Client: What chemical problem does this site on the GbsR/MarR family transcriptional regulator from Marivivens pose?

Consultant: A binder must cover a largely hydrophobic, helical surface while accommodating scattered serines, threonines and arginines. All structures and binding effects discussed here are computed, not measured.

Client: The target sequence is: MSKDKAQLRASFIELMAKSAERKGHTPISGRITGLLLFDGQPYSFSELATELGVSRGSISSNTRHLIEHGMIQRVEREGDRQDYFEISHSALQSMLGSLSEEMDRTASEVEHIIEALDGDDSGTRERLRGCAVFHRSVSEGIAHTLSRIREFNLLGCKKSD

The starting minibinder is: SRLTLPELKEKVERLVDEVRRNLGGGDDIERAAAAFPELFALLADAIEDGTIKSLADAAEVLDIIQEVLS

Modelled complex:
Amino acid sequence: MSKDKAQLRASFIELMAKSAERKGHTPISGRITGLLLFDGQPYSFSELATELGVSRGSISSNTRHLIEHGMIQRVEREGDRQDYFEISHSALQSMLGSLSEEMDRTASEVEHIIEALDGDDSGTRERLRGCAVFHRSVSEGIAHTLSRIREFNLLGCKKSD
Amino acid sequence: SRLTLPELKEKVERLVDEVRRNLGGGDDIERAAAAFPELFALLADAIEDGTIKSLADAAEVLDIIQEVLS
């Protein structure tokens, strides 16, 4: 791996760690995702622990979480009983779907707050209505993207360039 | 023609900056909301025309968009 590519790889892994942290997930789950996305190949438990410098226990808990959220999937290898992991073929759709759900949930929570306001809070009501519309608009944009890319399969787990 | 990946990221960043500037009031929030159809259309366009070739590239572009939402 060239020096420039290695630097970009490290930067991408850290970007994903920070992104995961912003979303309330562990930085390690972000690093696993980043490594698998960048390298585009399956890794075993042992390889993930070695590459990221973390315990096998950490890998176990974080890979379980990532599978539950549709970001990664298990892959079987002939003659090897160790689990291998790769980016899910639907990882992009899962990321967009999760963001859409979050936006709709936020909009719904804001709408419930609006319903609880008394009638004399018209200024606050209007500002909060704008916030709910904002989040609904994001969700609608995501739905448009998902409908357009449903037939596209970005090769996130393979380097078959 | 189509954008390069750096050009796409720059265009997305400019639209995100416009969203941030518009998030100052009621009228501004509606204007800010109007940018998201364009942002997500750009993402879809880039996937369809091959500007985004990998999930890693898609994740980077999506992360730029998501920063304005947090």
């Amino acid at each position: 791996m060239s020096k420039d590519k290695a630097q970009l790889r490290a930067s991408f892994i850290e970007l994903m760690a920070k992104s995961a942290e912003r979303k309330g997930h562990t930085p390690i789950s972000g690093r696993i995702t980043g490594l698998l996305l960048f390298d585009g190949q399956p890794y075993s438990f042992s390889e993930l622990a070695t590459e990221l410098g973390v315990s096998r226990g950490s890998i176990s808990s974080n890979t379980r979480h990532l599978i539950e959220h549709g970001m990664i999937q298990r892959v079987e290898r002939e003659g090897d009983r160790q689990d291998y992991f790769e980016i899910s073929h639907s990882a992009l759709q899962s990321m967009l779907g999760s963001l859409s759900e979050e936006m709709d949930r936020t909009a719904s929570e804001v709408e419930h707050i609006i319903e609880a306001l008394d009638g004399d809070d018209s200024g606050t009501r209007e500002r909060l209505r704008g916030c709910a519309v904002f989040h609904r608009s994001v969700s609608e944009g995501i739905a448009h993207t998902l409908s357009r890319i449903r037939e596209f399969n970005l090769l996130g787990c393979k380097k078959s360039d | 023609s189509r954008l390069t990946l750096p050009e796409l990221k720059e265009k997305v960043e400019r639209l995100v900056d416009e969203v941030r500037r518009n998030l100052g009031g009621g009228d501004d929030i509606e204007r800010a909301a109007a940018a998201f159809p364009e942002l997500f259309a750009l993402l879809a366009d880039a996937i369809e025309d091959g500007t985004i070739k990998s999930l890693a590239d898609a994740a980077e572009v999506l992360d730029i968009i998501q920063e304005v939402l947090s």

Each variant is built on the reference, the best design so far, and compared with it. What does Q66M do?

Consultant: Binder Q66, in helix 3, rests against target L99. The variant ranks lower. Methionine still meets L99, but binder positions 29, 43 and 59 lose contacts, perhaps through a shift in seating.

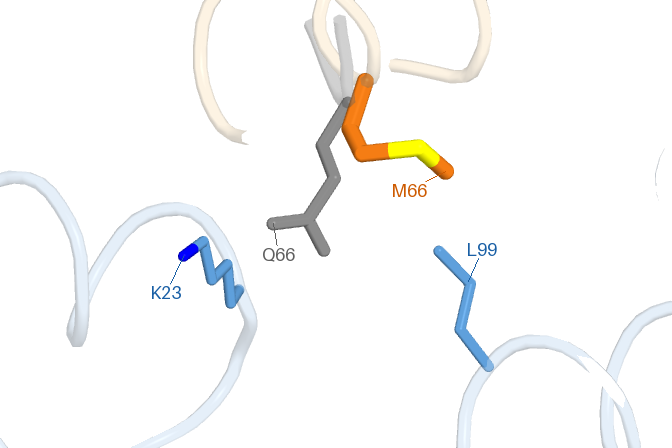
Q66M near target K23 and L99, with the old side chain gray, the new one orange and target residues blue. Throughout, dashed lines are the polar contacts of just the one model drawn; the discussion ignores those that don't recur across predictions.

Client: What about I52L?

Consultant: I52, in a binder loop, only grazes target L154. The predicted effect is negative. Leucine grazes it too, and binder L62 gains target M95, so the contacts don't explain the decline.

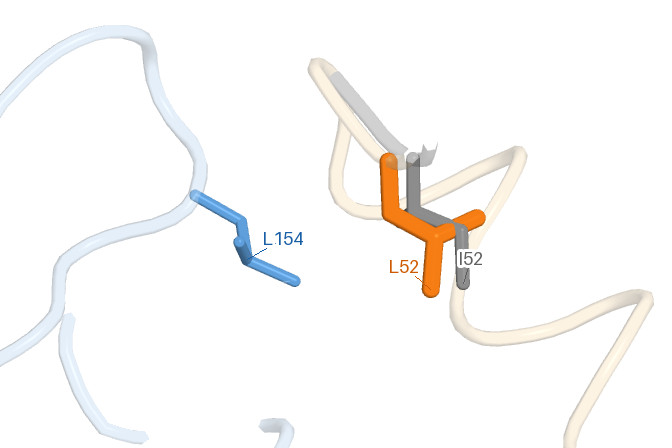
I52L beside target L154.

Client: And I29Y+D45W+I47Y?

Consultant: In binder helix 2, I29 lies against target G130, C131 and F134, D45 forms a salt bridge with R148, and I47 meets I149, F152 and L154. The variant ranks far lower, and cannot be placed reliably. Added bulk or the missing charge could be responsible, but no single mutation can be blamed.

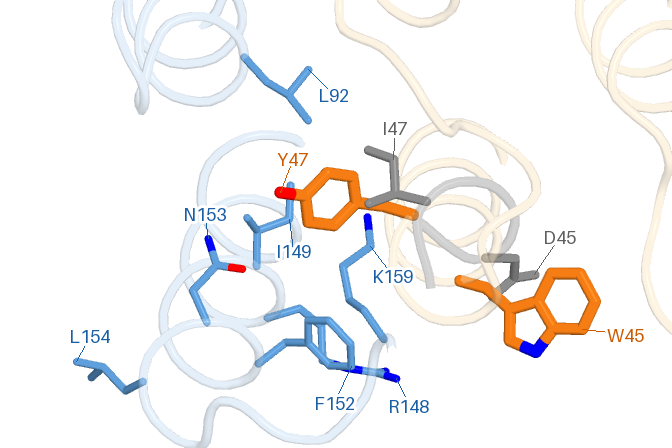
D45W and I47Y near target R148, I149, F152 and L154.

Client: How does I29F+P37N+Q66M fare?

Consultant: Binder I29 and Q66 sit as before, while P37, in helix 2, has no consistent partner. The modelled interface improves, making this the reference. F29 and M66 keep their predecessors' partners, and N37 hydrogen-bonds to target S137, including its backbone. Binder F40 trades target V138 and G141 for L96 and L99. The new bonds or removal of a helix-straining proline may help, but credit cannot be assigned, and Q66M alone ranks lower.

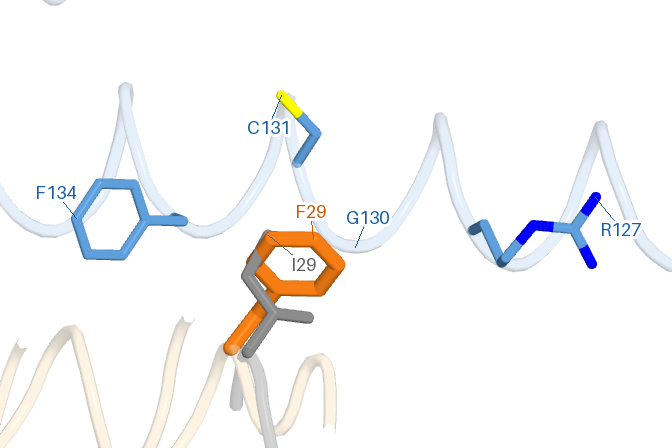
I29F against target R127, G130, C131 and F134.

Client: What happens with I52H?

Consultant: Binder I52 just brushes target L154. This variant is far less likely to bind, by the model, and its placement is uncertain. Since leucine also ranks lower, isoleucine's branched shape may support the binder's own loop.

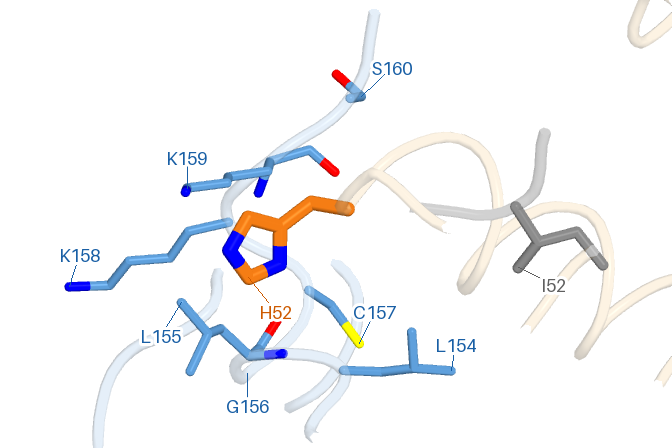
I52H, overlaid on the reference pose, near target L154 through S160.

Client: What about N37Y+F40E+A41W?

Consultant: Binder N37 bonds to target S137. F40 touches L96, L99 and I142 and has a backbone hydrogen bond with T145, while A41 skims T145 and R148. The predicted effect is strongly negative, with no dependable binding geometry. Burying glutamate among hydrophobic residues is a plausible cost, though either new ring could contribute.

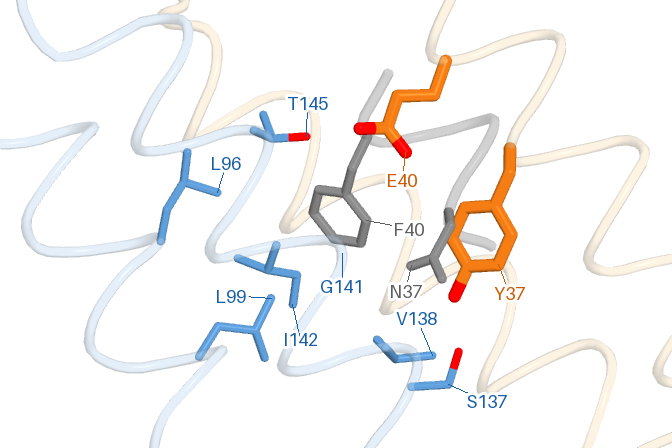
N37Y and F40E, overlaid on the reference pose, near target L96, L99, S137 and I142.

Client: And A58K?

Consultant: A58, in binder helix 3, nestles against target L92. The modelled interface deteriorates sharply. Lysine finds no stable partner, and binder I47, E60 and L62 lose contacts. A long, charged side chain probably fits badly in this close, nonpolar spot.

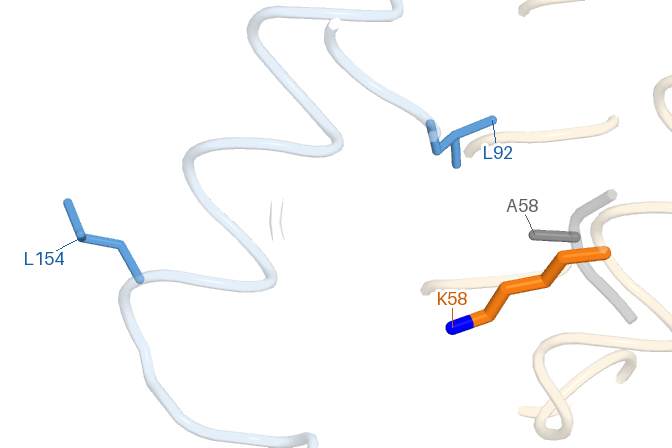
A58K near target L92 and L154.

Client: What does A59F do next door?

Consultant: In the reference, binder A59 hardly reaches target M16 and L37. The variant ranks higher and becomes the reference. Phenylalanine contacts target L37, M71, A91, L92 and M95, apparently filling a hydrophobic hollow that alanine leaves open, although binder E60 loses target F12.

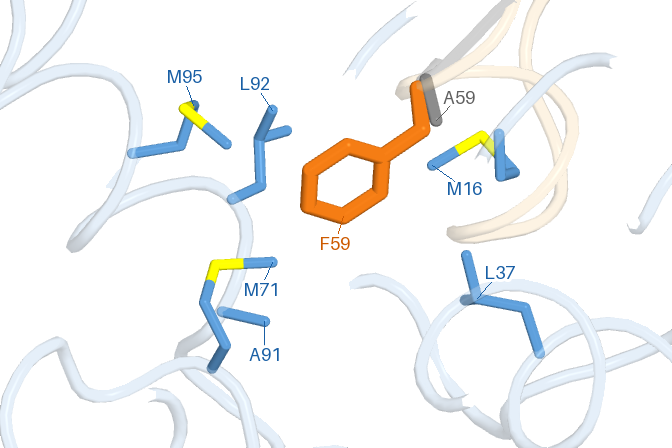
A59F among target M16, L37, M71, A91, L92 and M95.

Client: How about F40L?

Consultant: Binder F40 lies against target L96, L99, I142 and T145. The variant is more likely to bind, by the model, so F40L is carried forward. Leucine touches G141 and I142, and binder L69 gains target L99 and F134, while binder N37 loses its bond to the S137 backbone. The smaller hydrophobe may let neighbouring helices settle better.

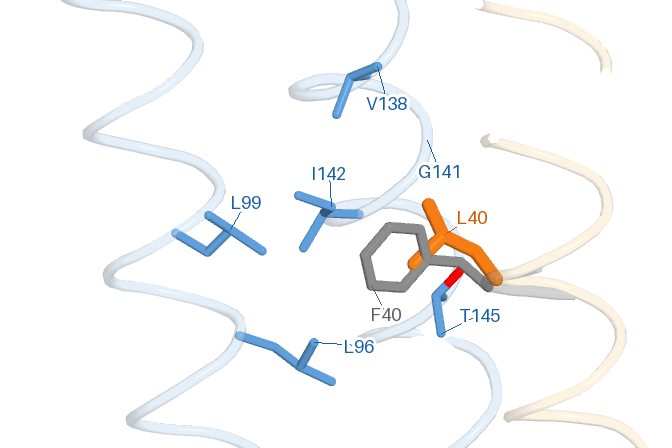
F40L near target L96, L99, G141, I142 and T145.

Client: And F36K?

Consultant: F36, in binder helix 2, leans on target V138. The predicted effect is negative. Lysine reaches F134 and V138, and binder N37 regains its backbone bond, but binder L23, L40 and L69 lose contacts. A flexible, charged chain probably supports this nonpolar cluster less well than a ring.

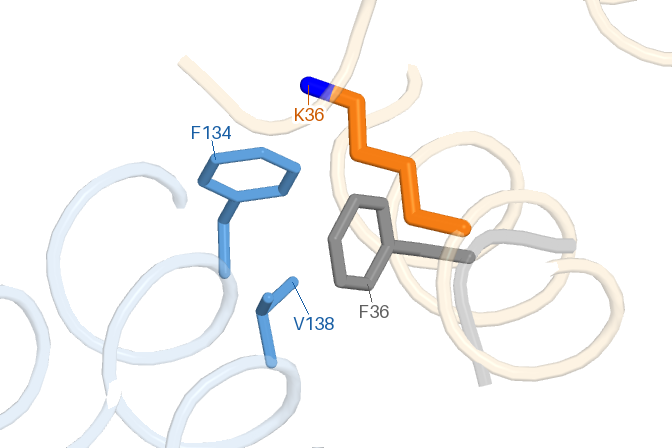
F36K beside target F134 and V138.

Client: What does P6E change?

Consultant: P6, in binder helix 1, has no lasting contact with the target. The ranking is essentially unchanged, so the reference stays. Glutamate finds no partner either, as expected away from the interface.

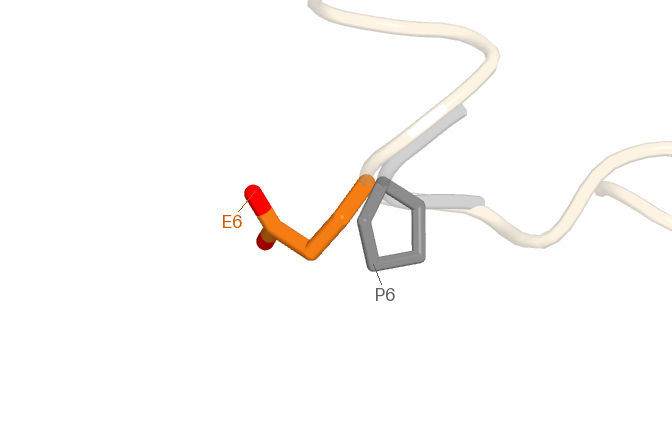
P6E, with no target residue close enough to draw.

Client: What about the charge reversal E48R?

Consultant: Binder E48, in helix 2, forms a salt bridge with target R148 and touches F152. The predicted effect is about neutral, and the mutation is not kept. Arginine brings like charge near R148 but retains F152. This bridge seems dispensable, perhaps because binder D45 also pairs with R148.

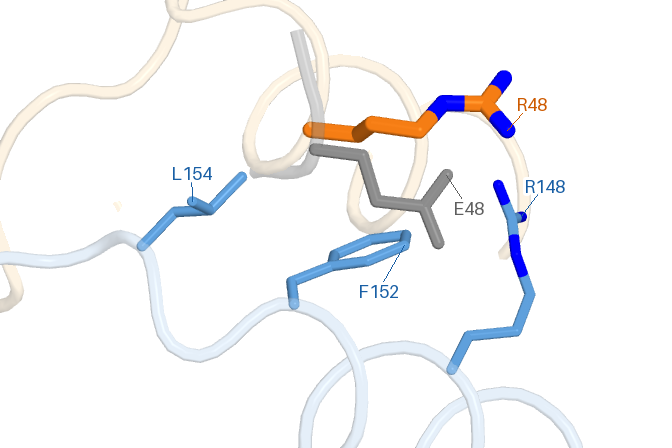
E48R near target R148, F152 and L154.

Client: And F29Y?

Consultant: Binder F29 covers target R127, G130, C131 and F134. The variant ranks about the same, so phenylalanine stays. Tyrosine keeps all but R127, suggesting that either ring suits this surface.

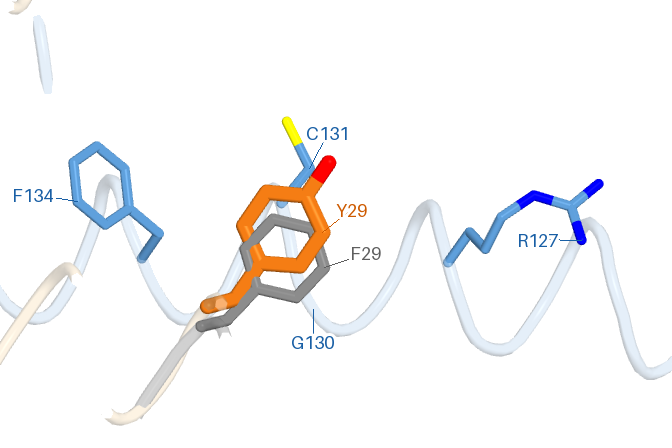
F29Y against target R127, G130, C131 and F134.

Client: How does K53L do?

Consultant: K53, in the binder loop, only skirts target L154. The modelled interface holds steady, as does the reference. Leucine makes equally marginal contact, so its hydrophobicity probably goes unused.

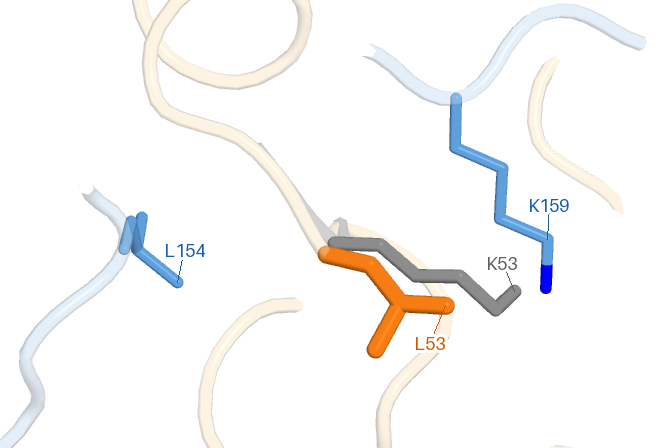
K53L near target L154 and K159.

Client: What about I47D?

Consultant: Binder I47 fits against target I149, F152 and L154. The variant is less likely to bind, by the model. Aspartate retains only a faint touch on I149. It is probably too short and polar for this hydrophobic patch.

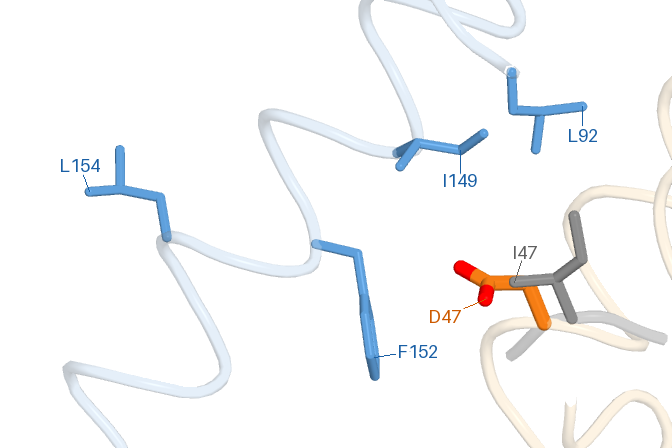
I47D near target L92, I149, F152 and L154.

Client: And F59Y?

Consultant: Binder F59 sits among target L37, M71, A91, L92 and M95. The modelled interface deteriorates. Tyrosine gains M16 but loses A91 and L92, and binder A58 loses L92 too. The hydroxyl may be awkward to bury, displacing the ring.

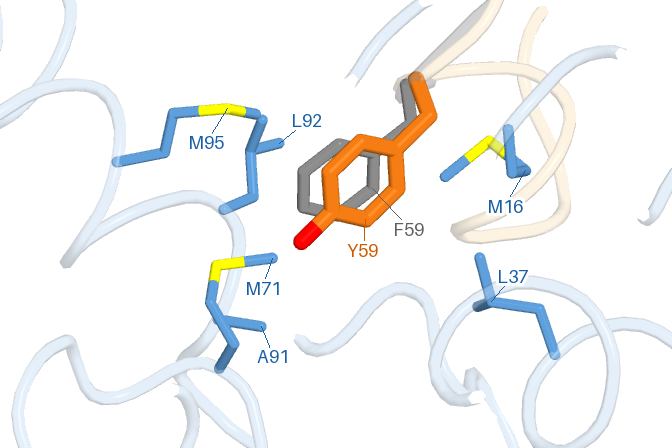
F59Y among target M16, L37, M71, A91, L92 and M95.

Client: Which design is best overall?

Consultant: The one carrying I29F+P37N+F40L+A59F+Q66M. It ranks far higher than the start, with a confidently predicted interface. Its sequence is: SRLTLPELKEKVERLVDEVRRNLGGGDDFERAAAAFNELLALLADAIEDGTIKSLADAFEVLDIIMEVLS

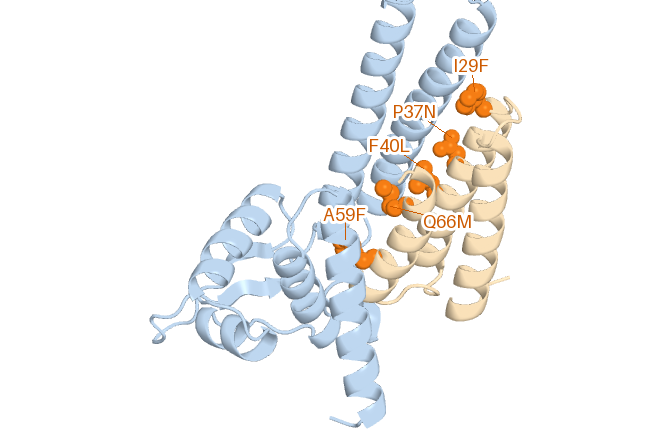
The final complex, with the target pale blue, the binder pale orange and side chains that differ from the start as orange spheres.

Client: So what does this target want from a binder?

Consultant: The predictions favor well-fitted hydrophobes on binder helices 2 and 3. Position 59 prefers phenylalanine in the hollow around target L37, M71 and M95. Position 40 prefers leucine to phenylalanine beside target G141 and I142. Binder F36 suits target V138, I47 suits I149 and F152, and small A58 suits L92. Either phenylalanine or tyrosine serves at 29, over target F134, and the loop favors isoleucine at 52.

The best design also pairs binder N37 with target S137, D45 with R148, D63 with S19 and R22, and M66 with L99, though none is shown to help by itself. Binder positions 6, 48 and 53 tolerate the changes tried. The predictions argue against lysine at 36 or 58, aspartate at 47, leucine or histidine at 52, and tyrosine at 59. More broadly, they favor keeping charge off the hydrophobic face.